Substitutions in a nanobody designed against a CDGSH iron-sulfur domain protein

The target was CDGSH iron-sulfur domain-containing protein 1-like from Elasmobranchii, possibly a single domain of it: MSEGQVQGGTRVEAPGQTWASGLQQKPHWIILPLTVGVMVGGYFLYRMIRSKIERNSRVNRAISKDVAKVVHSFDIEDLGDNTAFCRCWRSSKFPYCDGSHEKHNLETRDNVGPLIITKLA

The starting design was a 119-residue nanobody (VHH): QVQLQESGGGLVQSGGSLRLSCAASRNISDFLKMGWYRQAPGNQRELVASILDNGRTGYVDSVKGRFTISRDIAENTVYLQMNSLNPEDTAVYYCKGPEFPGGNFYDYWGKGTQVTVSS

Backbone model:
Amino acid sequence: MSEGQVQGGTRVEAPGQTWASGLQQKPHWIILPLTVGVMVGGYFLYRMIRSKIERNSRVNRAISKDVAKVVHSFDIEDLGDNTAFCRCWRSSKFPYCDGSHEKHNLETRDNVGPLIITKLA
Amino acid sequence: QVQLQESGGGLVQSGGSLRLSCAASRNISDFLKMGWYRQAPGNQRELVASILDNGRTGYVDSVKGRFTISRDIAENTVYLQMNSLNPEDTAVYYCKGPEFPGGNFYDYWGKGTQVTVSS
Repeated sequence: MSEGQVQGGTRVEAPGQTWASGLQQKPHWIILPLTVGVMVGGYFLYRMIRSKIERNSRVNRAISKDVAKVVHSFDIEDLGDNTAFCRCWRSSKFPYCDGSHEKHNLETRDNVGPLIITKLA
Repeated sequence: QVQLQESGGGLVQSGGSLRLSCAASRNISDFLKMGWYRQAPGNQRELVASILDNGRTGYVDSVKGRFTISRDIAENTVYLQMNSLNPEDTAVYYCKGPEFPGGNFYDYWGKGTQVTVSS
């Protein structure tokens, strides 16, 4: 009848366990902030590109953006013999035509022209 | 450059008729409208009649029912048929054709043709 021996629990760490184990612990500390930075940067870049695309798709890009809608009213008797109104939303003297529709058409392969109101007599 | 040339003026007795012609150096369908104007001595040039690119016509009240503006696109010519003439119609008659290149209106004028109505 022999009772089990209590062996002294001495740990013997094998020579050759290496500093390589510590190197594997470092990458997640660097990878986490790098991946967050890439995702945040990617989100802002996406937002910038999408915002630019949305602005460029608008008919009115720049005229009187401080009002809810752009409206002009004229008394027909106050118009001259010939009056040309802009339909391209690019005129520097909006609502009047300045010929900007010609540049717009060349750049976009469009066929926009002014609205012309004229007096017969 | 557009050139307009009027013809058909002359001397006519009161109650008579004349037909004025305005020949254009290029296609008249390219004009917004064409018109006849007249200027009596000592007066400002005044509109008489006009015709749009869509064929609609307009007349000043003093000539309604007596004058008729028309055009022949194939001949590049605008006409003014003047009936029931009276001495008050005596003037130099001018043809006019506005264009709208590059956002600007340009008026082209003919040299004029004399119409004289004797009593």

The site on the target centred on strand residues N82, T83, A84, I116 and T118, with loop residues K93, C97, D98, G99, P114 and K119 to A121, and helical E102. All structures and effects on binding were computed, and none was measured. Numbering is sequential along each chain and follows no antibody scheme. Substituted positions always belong to the binder.

In the starting design, CDR1 placed L32 against target I116, while its K33 formed a salt bridge with target D81 and hydrogen bonds to T118 and the K119 backbone. Binder S50 and L52 in CDR2 met target L120, and framework L47 rested on target A121. From CDR3, F100 and F105 covered a largely nonpolar patch around target A84 and I116, K96 paired with target D81, and the G102 backbone hydrogen-bonded to target E102. This design served as the first running best.

(1) K to Q at position 33, in CDR1, was predicted to be very harmful. The lysine had tied together target D81, T118 and the K119 backbone, and without it the binder could not be placed reliably. Glutamine can donate hydrogen bonds but is shorter and uncharged, so the reach or charge of lysine probably mattered. K33 was retained.

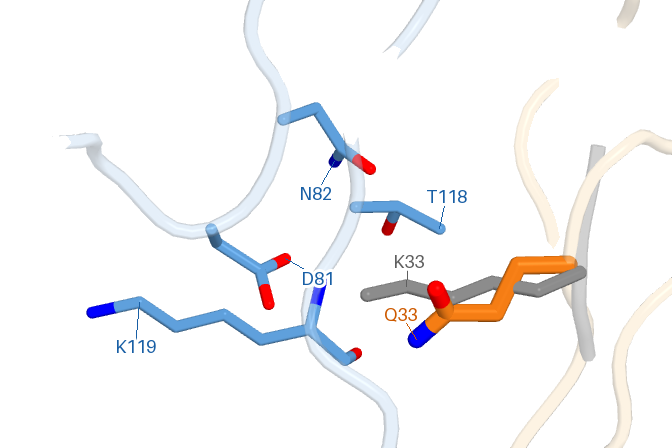
K to Q at position 33, laid onto the earlier pose near target D81, N82, T118 and K119, with the old side chain gray, the new one orange and target residues blue. These views use one predicted model apiece and draw its polar contacts as dashes; some don't hold up in repeat predictions, and the text doesn't count them.

(2) With R to T at position 56, in CDR2, predicted affinity was far lower. The arginine had only grazed target L120, yet the candidate had no dependable binding mode. So slight a contact did not explain the loss, and the running best was unchanged.

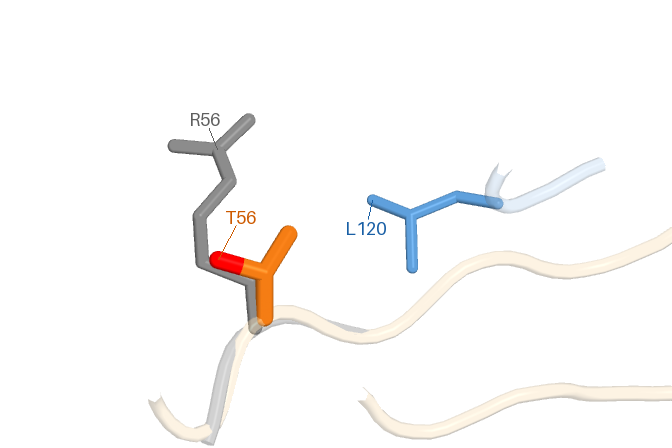
R to T at position 56, laid onto the earlier pose beside target L120.

(3) P to Y at position 98, in CDR3, was expected to help. Like the proline, the tyrosine made only marginal contact with target N82. The differences lay elsewhere: binder K33 gained a hydrogen bond to N82, and both K33 and K96 lost their salt bridges to target D81. Removing proline's backbone constraint may have let the loop settle differently, and the D81 salt bridges appeared dispensable. This candidate became the running best.

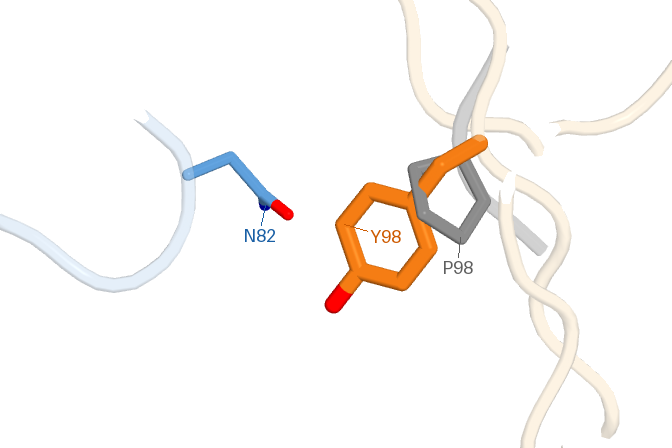
P to Y at position 98, shown with target N82.

(4) S to T at position 50, in CDR2, left computed binding about the same. Both residues lay against target L120 and hydrogen-bonded to its backbone. Threonine preserves the hydroxyl, and its extra methyl group was apparently accommodated without benefit. The running best kept serine.

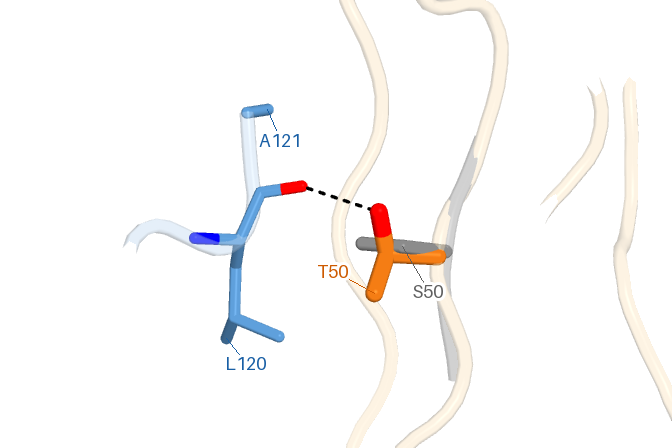
S to T at position 50, shown with target L120 and A121.

(5) Computed binding went down with G to F at position 58, in CDR2. The glycine had been at the fringe of target L120 and A121, whereas the phenylalanine pressed against L120. Binder K33 now leaned on target T118 but lost its hydrogen bonds to T118 and the K119 backbone, and binder L47 lost contact with target A121. The ring seemed to gain its own contact by displacing more useful ones, and it was not carried forward.

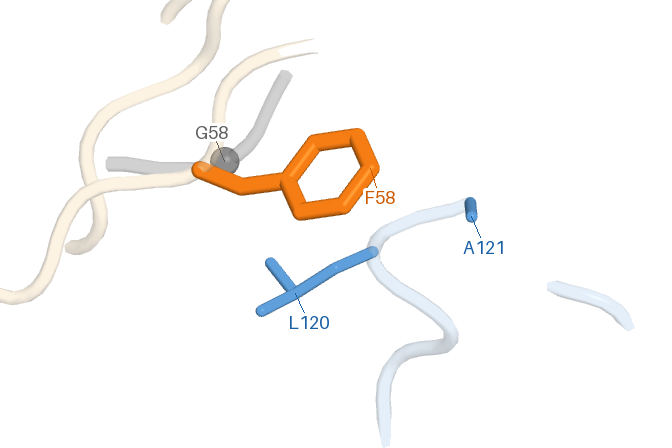
G to F at position 58, shown with target L120 and A121.

(6) L to Y at position 52 and R to W at position 56, both in CDR2, together with F to I at position 105 in CDR3, were predicted to destabilize the complex severely. Beforehand, L52 had contacted target T118 and L120, R56 had brushed L120, and F105 had covered target N82, T83 and A84. No credible pose remained. Crowding near L120 and the loss of a flat ring over the strand were both plausible causes, but the three effects could not be separated. None of the substitutions was kept.

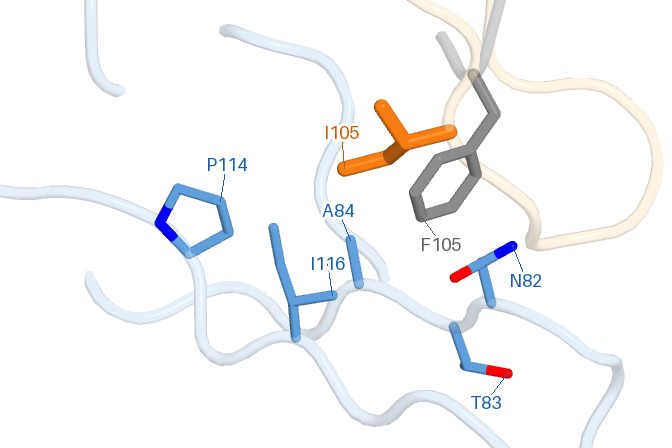
F to I at position 105, shown with target N82, T83, A84, P114 and I116.

(7) Three CDR3 substitutions, G to K at position 102, G to L at position 103 and F to R at position 105, gave a much lower predicted affinity. The two glycines had skirted the target loop around D98 and G99, and F105 had rested on the N82 to A84 strand. The candidate's position on the target was uncertain. Side chains in place of glycine may have restricted the turn, and arginine may have been a poor replacement for an aromatic ring, though no single cause was isolated. The running best stood.

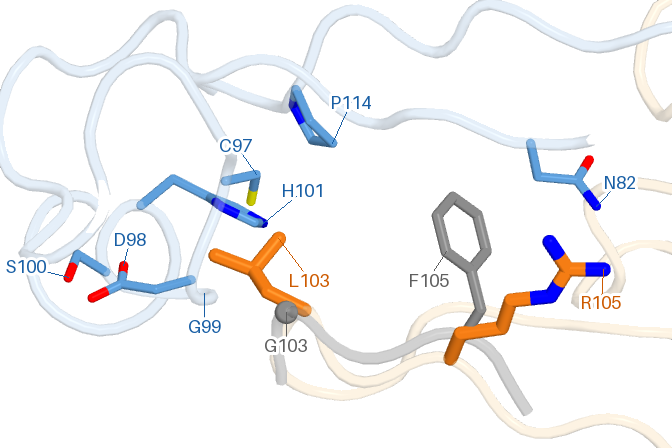
F to R at position 105 and G to L at position 103, laid onto the earlier pose near target N82, C97 to H101 and P114.

(8) S to M at position 50 was expected to hurt. Methionine still contacted target L120 but, lacking a hydroxyl, gave up the hydrogen bond to its backbone. Binder K33 also lost its bond to the backbone of target K119. Nonpolar contact apparently did not compensate for two polar links to this stretch of main chain, and serine was retained.

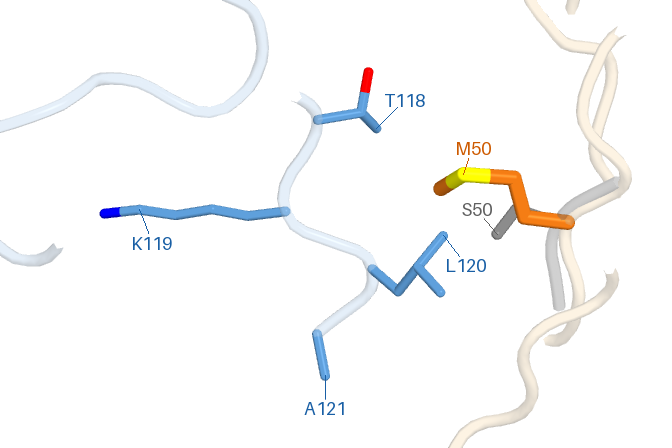
S to M at position 50, shown with target T118, K119, L120 and A121.

(9) F to W at position 105, in CDR3, was predicted to stabilize the complex. In the running best, the phenylalanine had covered target N82, T83 and A84. Tryptophan kept all three and extended to target I116, which the phenylalanine had reached in the starting design. The larger ring system probably spanned the two strand segments more fully. This candidate, carrying Y98 and W105, became the running best.

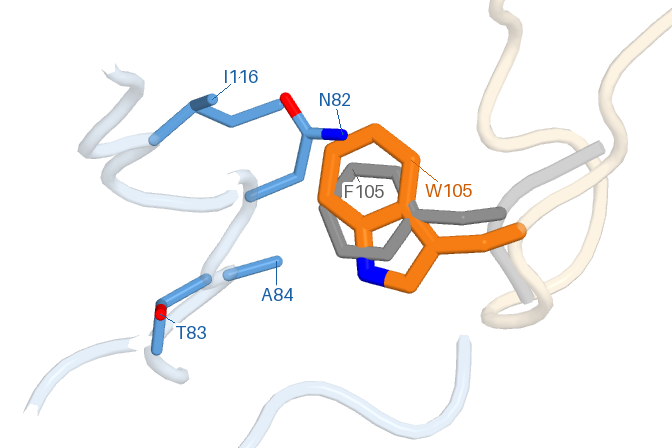
F to W at position 105, shown with target N82, T83, A84 and I116.

(10) Computed binding fell sharply with S to I at position 50. Serine had hydrogen-bonded to the backbone of target L120, which the isoleucine side chain cannot do, and the candidate found no convincing pose. Branching alone was an unlikely cause, since threonine had been tolerated. Loss of the hydroxyl fitted all three results, with isoleucine perhaps faring worse than methionine because its bulk is less flexible. The substitution was discarded.

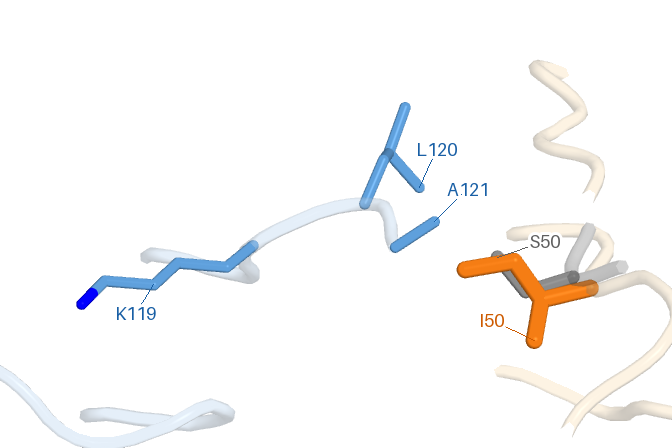
S to I at position 50, shown with target K119, L120 and A121.

(11) T to N at position 57, in CDR2, was predicted to be harmless but brought no clear gain. Each residue made only glancing contact with target L120, consistent with a peripheral position that accepted either small polar side chain. The running best kept threonine.

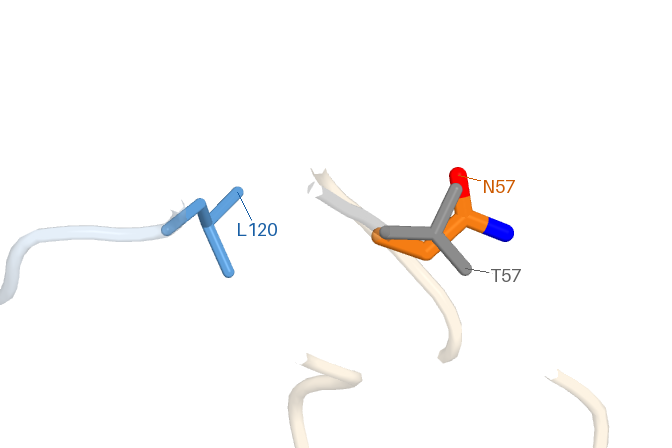
T to N at position 57, shown with target L120.

(12) For K to Y at position 33, predicted affinity was far lower. The lysine had been hydrogen-bonding to target N82, T118 and the K119 backbone, and the tyrosine candidate could not be positioned with any certainty. The running best already lacked the D81 salt bridge, so losing that pairing was not the explanation. Together with the glutamine result, this suggested a need for a long, flexible side chain whose charged tip can serve several acceptors. K33 stayed.

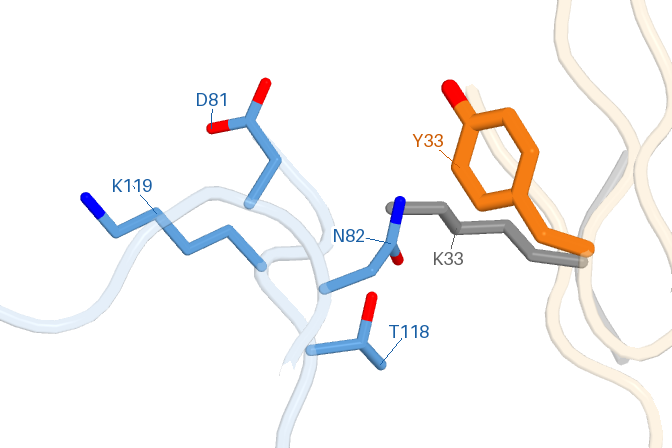
K to Y at position 33, laid onto the earlier pose near target D81, N82, T118 and K119.

(13) G to Y at position 103, in CDR3, was predicted to be harmful. Where glycine had lightly touched target C97, D98 and G99, tyrosine made firmer contact with D98 and G99, and binder F100 gained contact with target I116. However, the backbone of binder G102 lost its hydrogen bond to target E102, and W105 came away from target T83. Making room for the ring probably shifted the loop, and glycine was retained.

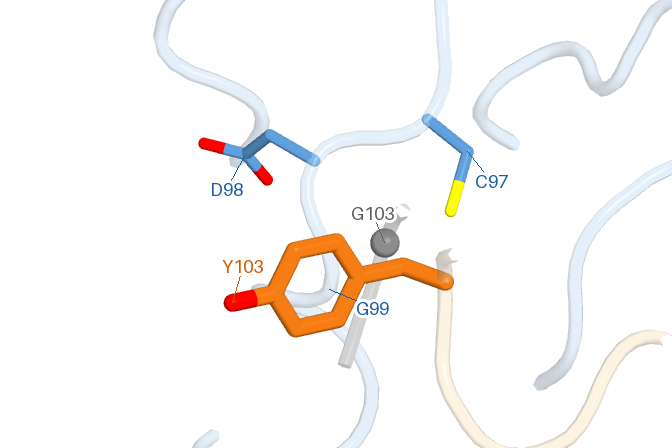
G to Y at position 103, shown with target C97, D98 and G99.

(14) S to F at position 50 and L to F at position 52 in CDR2, combined with Y back to P at position 98 in CDR3, were expected to hurt greatly. The candidate had no trustworthy pose. It lacked the hydroxyl that had bonded to the backbone of target L120, put a ring where leucine had fitted against target T118 and L120, and undid an earlier favorable substitution near target N82. Any of these could have contributed, and none was adopted.

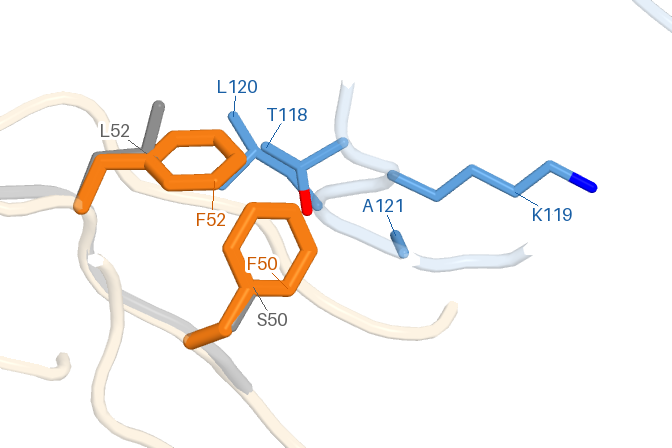
L to F at position 52 and S to F at position 50, laid onto the earlier pose near target T118 to A121.

(15) Computed binding went down steeply with S to V at position 50 and Y to H at position 59, in CDR2, plus G to V at position 103, in CDR3. S50 had bonded to the backbone of target L120, while Y59 and G103 had only skimmed target A121 and the C97 to G99 loop, respectively. No reliable arrangement emerged. Valine resembles threonine in shape but has no hydroxyl, which fitted the earlier pattern at position 50, although the other two substitutions may have shared responsibility. The running best was unchanged.

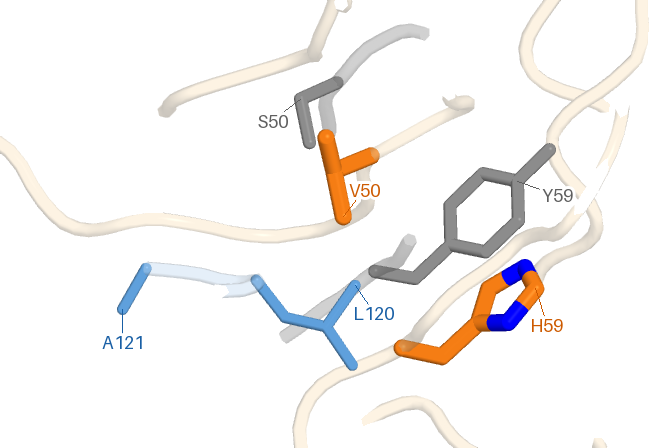
S to V at position 50 and Y to H at position 59, shown with target L120 and A121.

(16) F to E at position 100, in CDR3, was predicted to be strongly destabilizing. The phenylalanine had nestled against target A84, C97 and P114, and with glutamate the binding mode became uncertain. A carboxylate is costly to remove from water, and this mostly nonpolar patch probably offered little in return. F100 was kept.

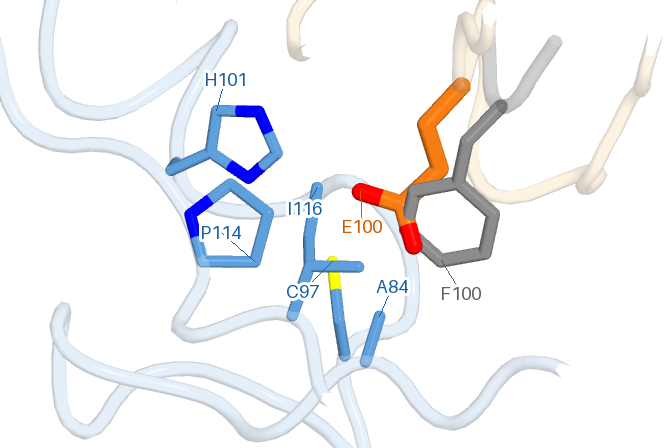
F to E at position 100, shown with target A84, C97, H101, P114 and I116.

(17) With L to F at position 32 in CDR1, and P to R at position 101 and N to H at position 104 in CDR3, predicted affinity was higher. Leucine had contacted only target I116, whereas phenylalanine also reached N82 and T118. Position 101 stayed at the margin of target E102, and position 104 made no persistent contact with either side chain. Binder K33 lost its hydrogen bond to target N82 but lay more closely on T118, which binder L52 no longer contacted. The broader footprint of F32 was the most visible explanation, but it was not tested alone. All three substitutions entered the running best.

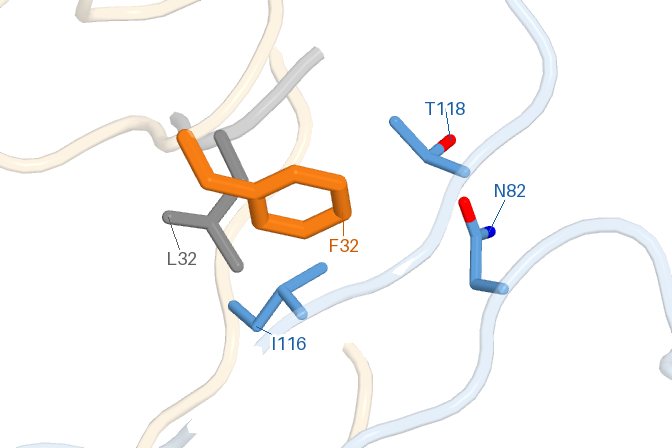
L to F at position 32, shown with target N82, I116 and T118.

(18) F to P at position 32 in CDR1, with L to Y at position 52 and R to K at position 56 in CDR2, was predicted to be highly harmful. F32 had spanned target N82, I116 and T118, L52 had sat against target L120, and R56 had grazed it. The candidate could not be seated reliably. Proline removed the ring and may have distorted the backbone next to binder K33, but both CDR2 positions had also been altered in earlier unfavorable candidates, so the cause remained open. The running best was retained.

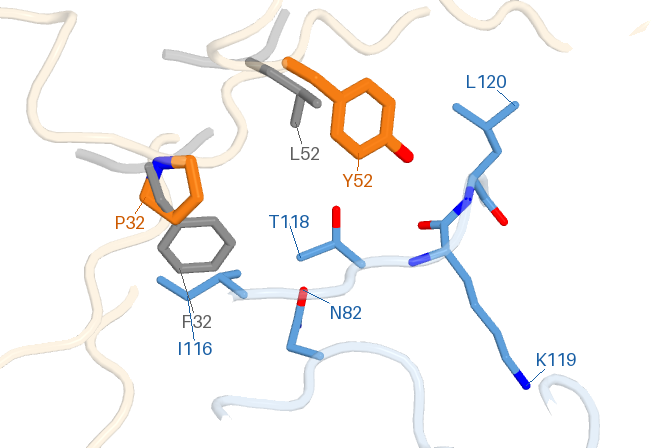
F to P at position 32 and L to Y at position 52, laid onto the earlier pose near target N82, I116 and T118 to L120.

The best design overall was candidate 17, which had a confidently modelled interface and a far higher predicted affinity than the starting design. It carried F32, Y98, R101, H104 and W105 in place of the original residues.

Its sequence was: QVQLQESGGGLVQSGGSLRLSCAASRNISDFFKMGWYRQAPGNQRELVASILDNGRTGYVDSVKGRFTISRDIAENTVYLQMNSLNPEDTAVYYCKGYEFRGGHWYDYWGKGTQVTVSS

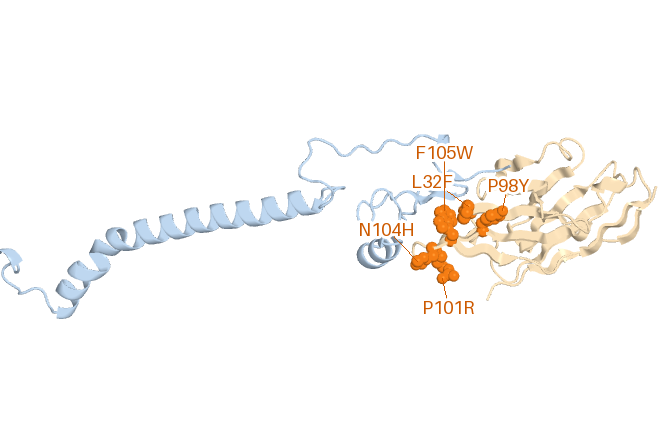
The whole final complex, with the target pale blue, the binder pale orange and the side chains that differ from the start as orange spheres.

The predictions favored aromatic side chains over the target's strands and adjoining nonpolar patch: F100 on target A84, C97 and P114, and W105 across target N82 to A84 and I116. F32 on target N82, I116 and T118 fitted this pattern, though it arrived with other substitutions. Tyrosine was preferred to proline at position 98 despite little direct contact.

Along target T118 to A121, the predictions favored specific hydrogen-bond donors: lysine at binder position 33 for T118 and the K119 backbone, and serine or threonine at position 50 for the L120 backbone. Binder L52 and L47 supplied nonpolar contact with target L120 and A121, and the backbone of binder G102 bonded to target E102. Salt bridges to target D81 did not appear necessary.

The predictions argued against replacing K33, removing the hydroxyl at position 50, or putting an acidic residue at position 100. They also disfavored rings in place of G58 or G103, where new contacts came at the expense of existing hydrogen bonds. R56 appeared worth keeping, although its contacts did not show why.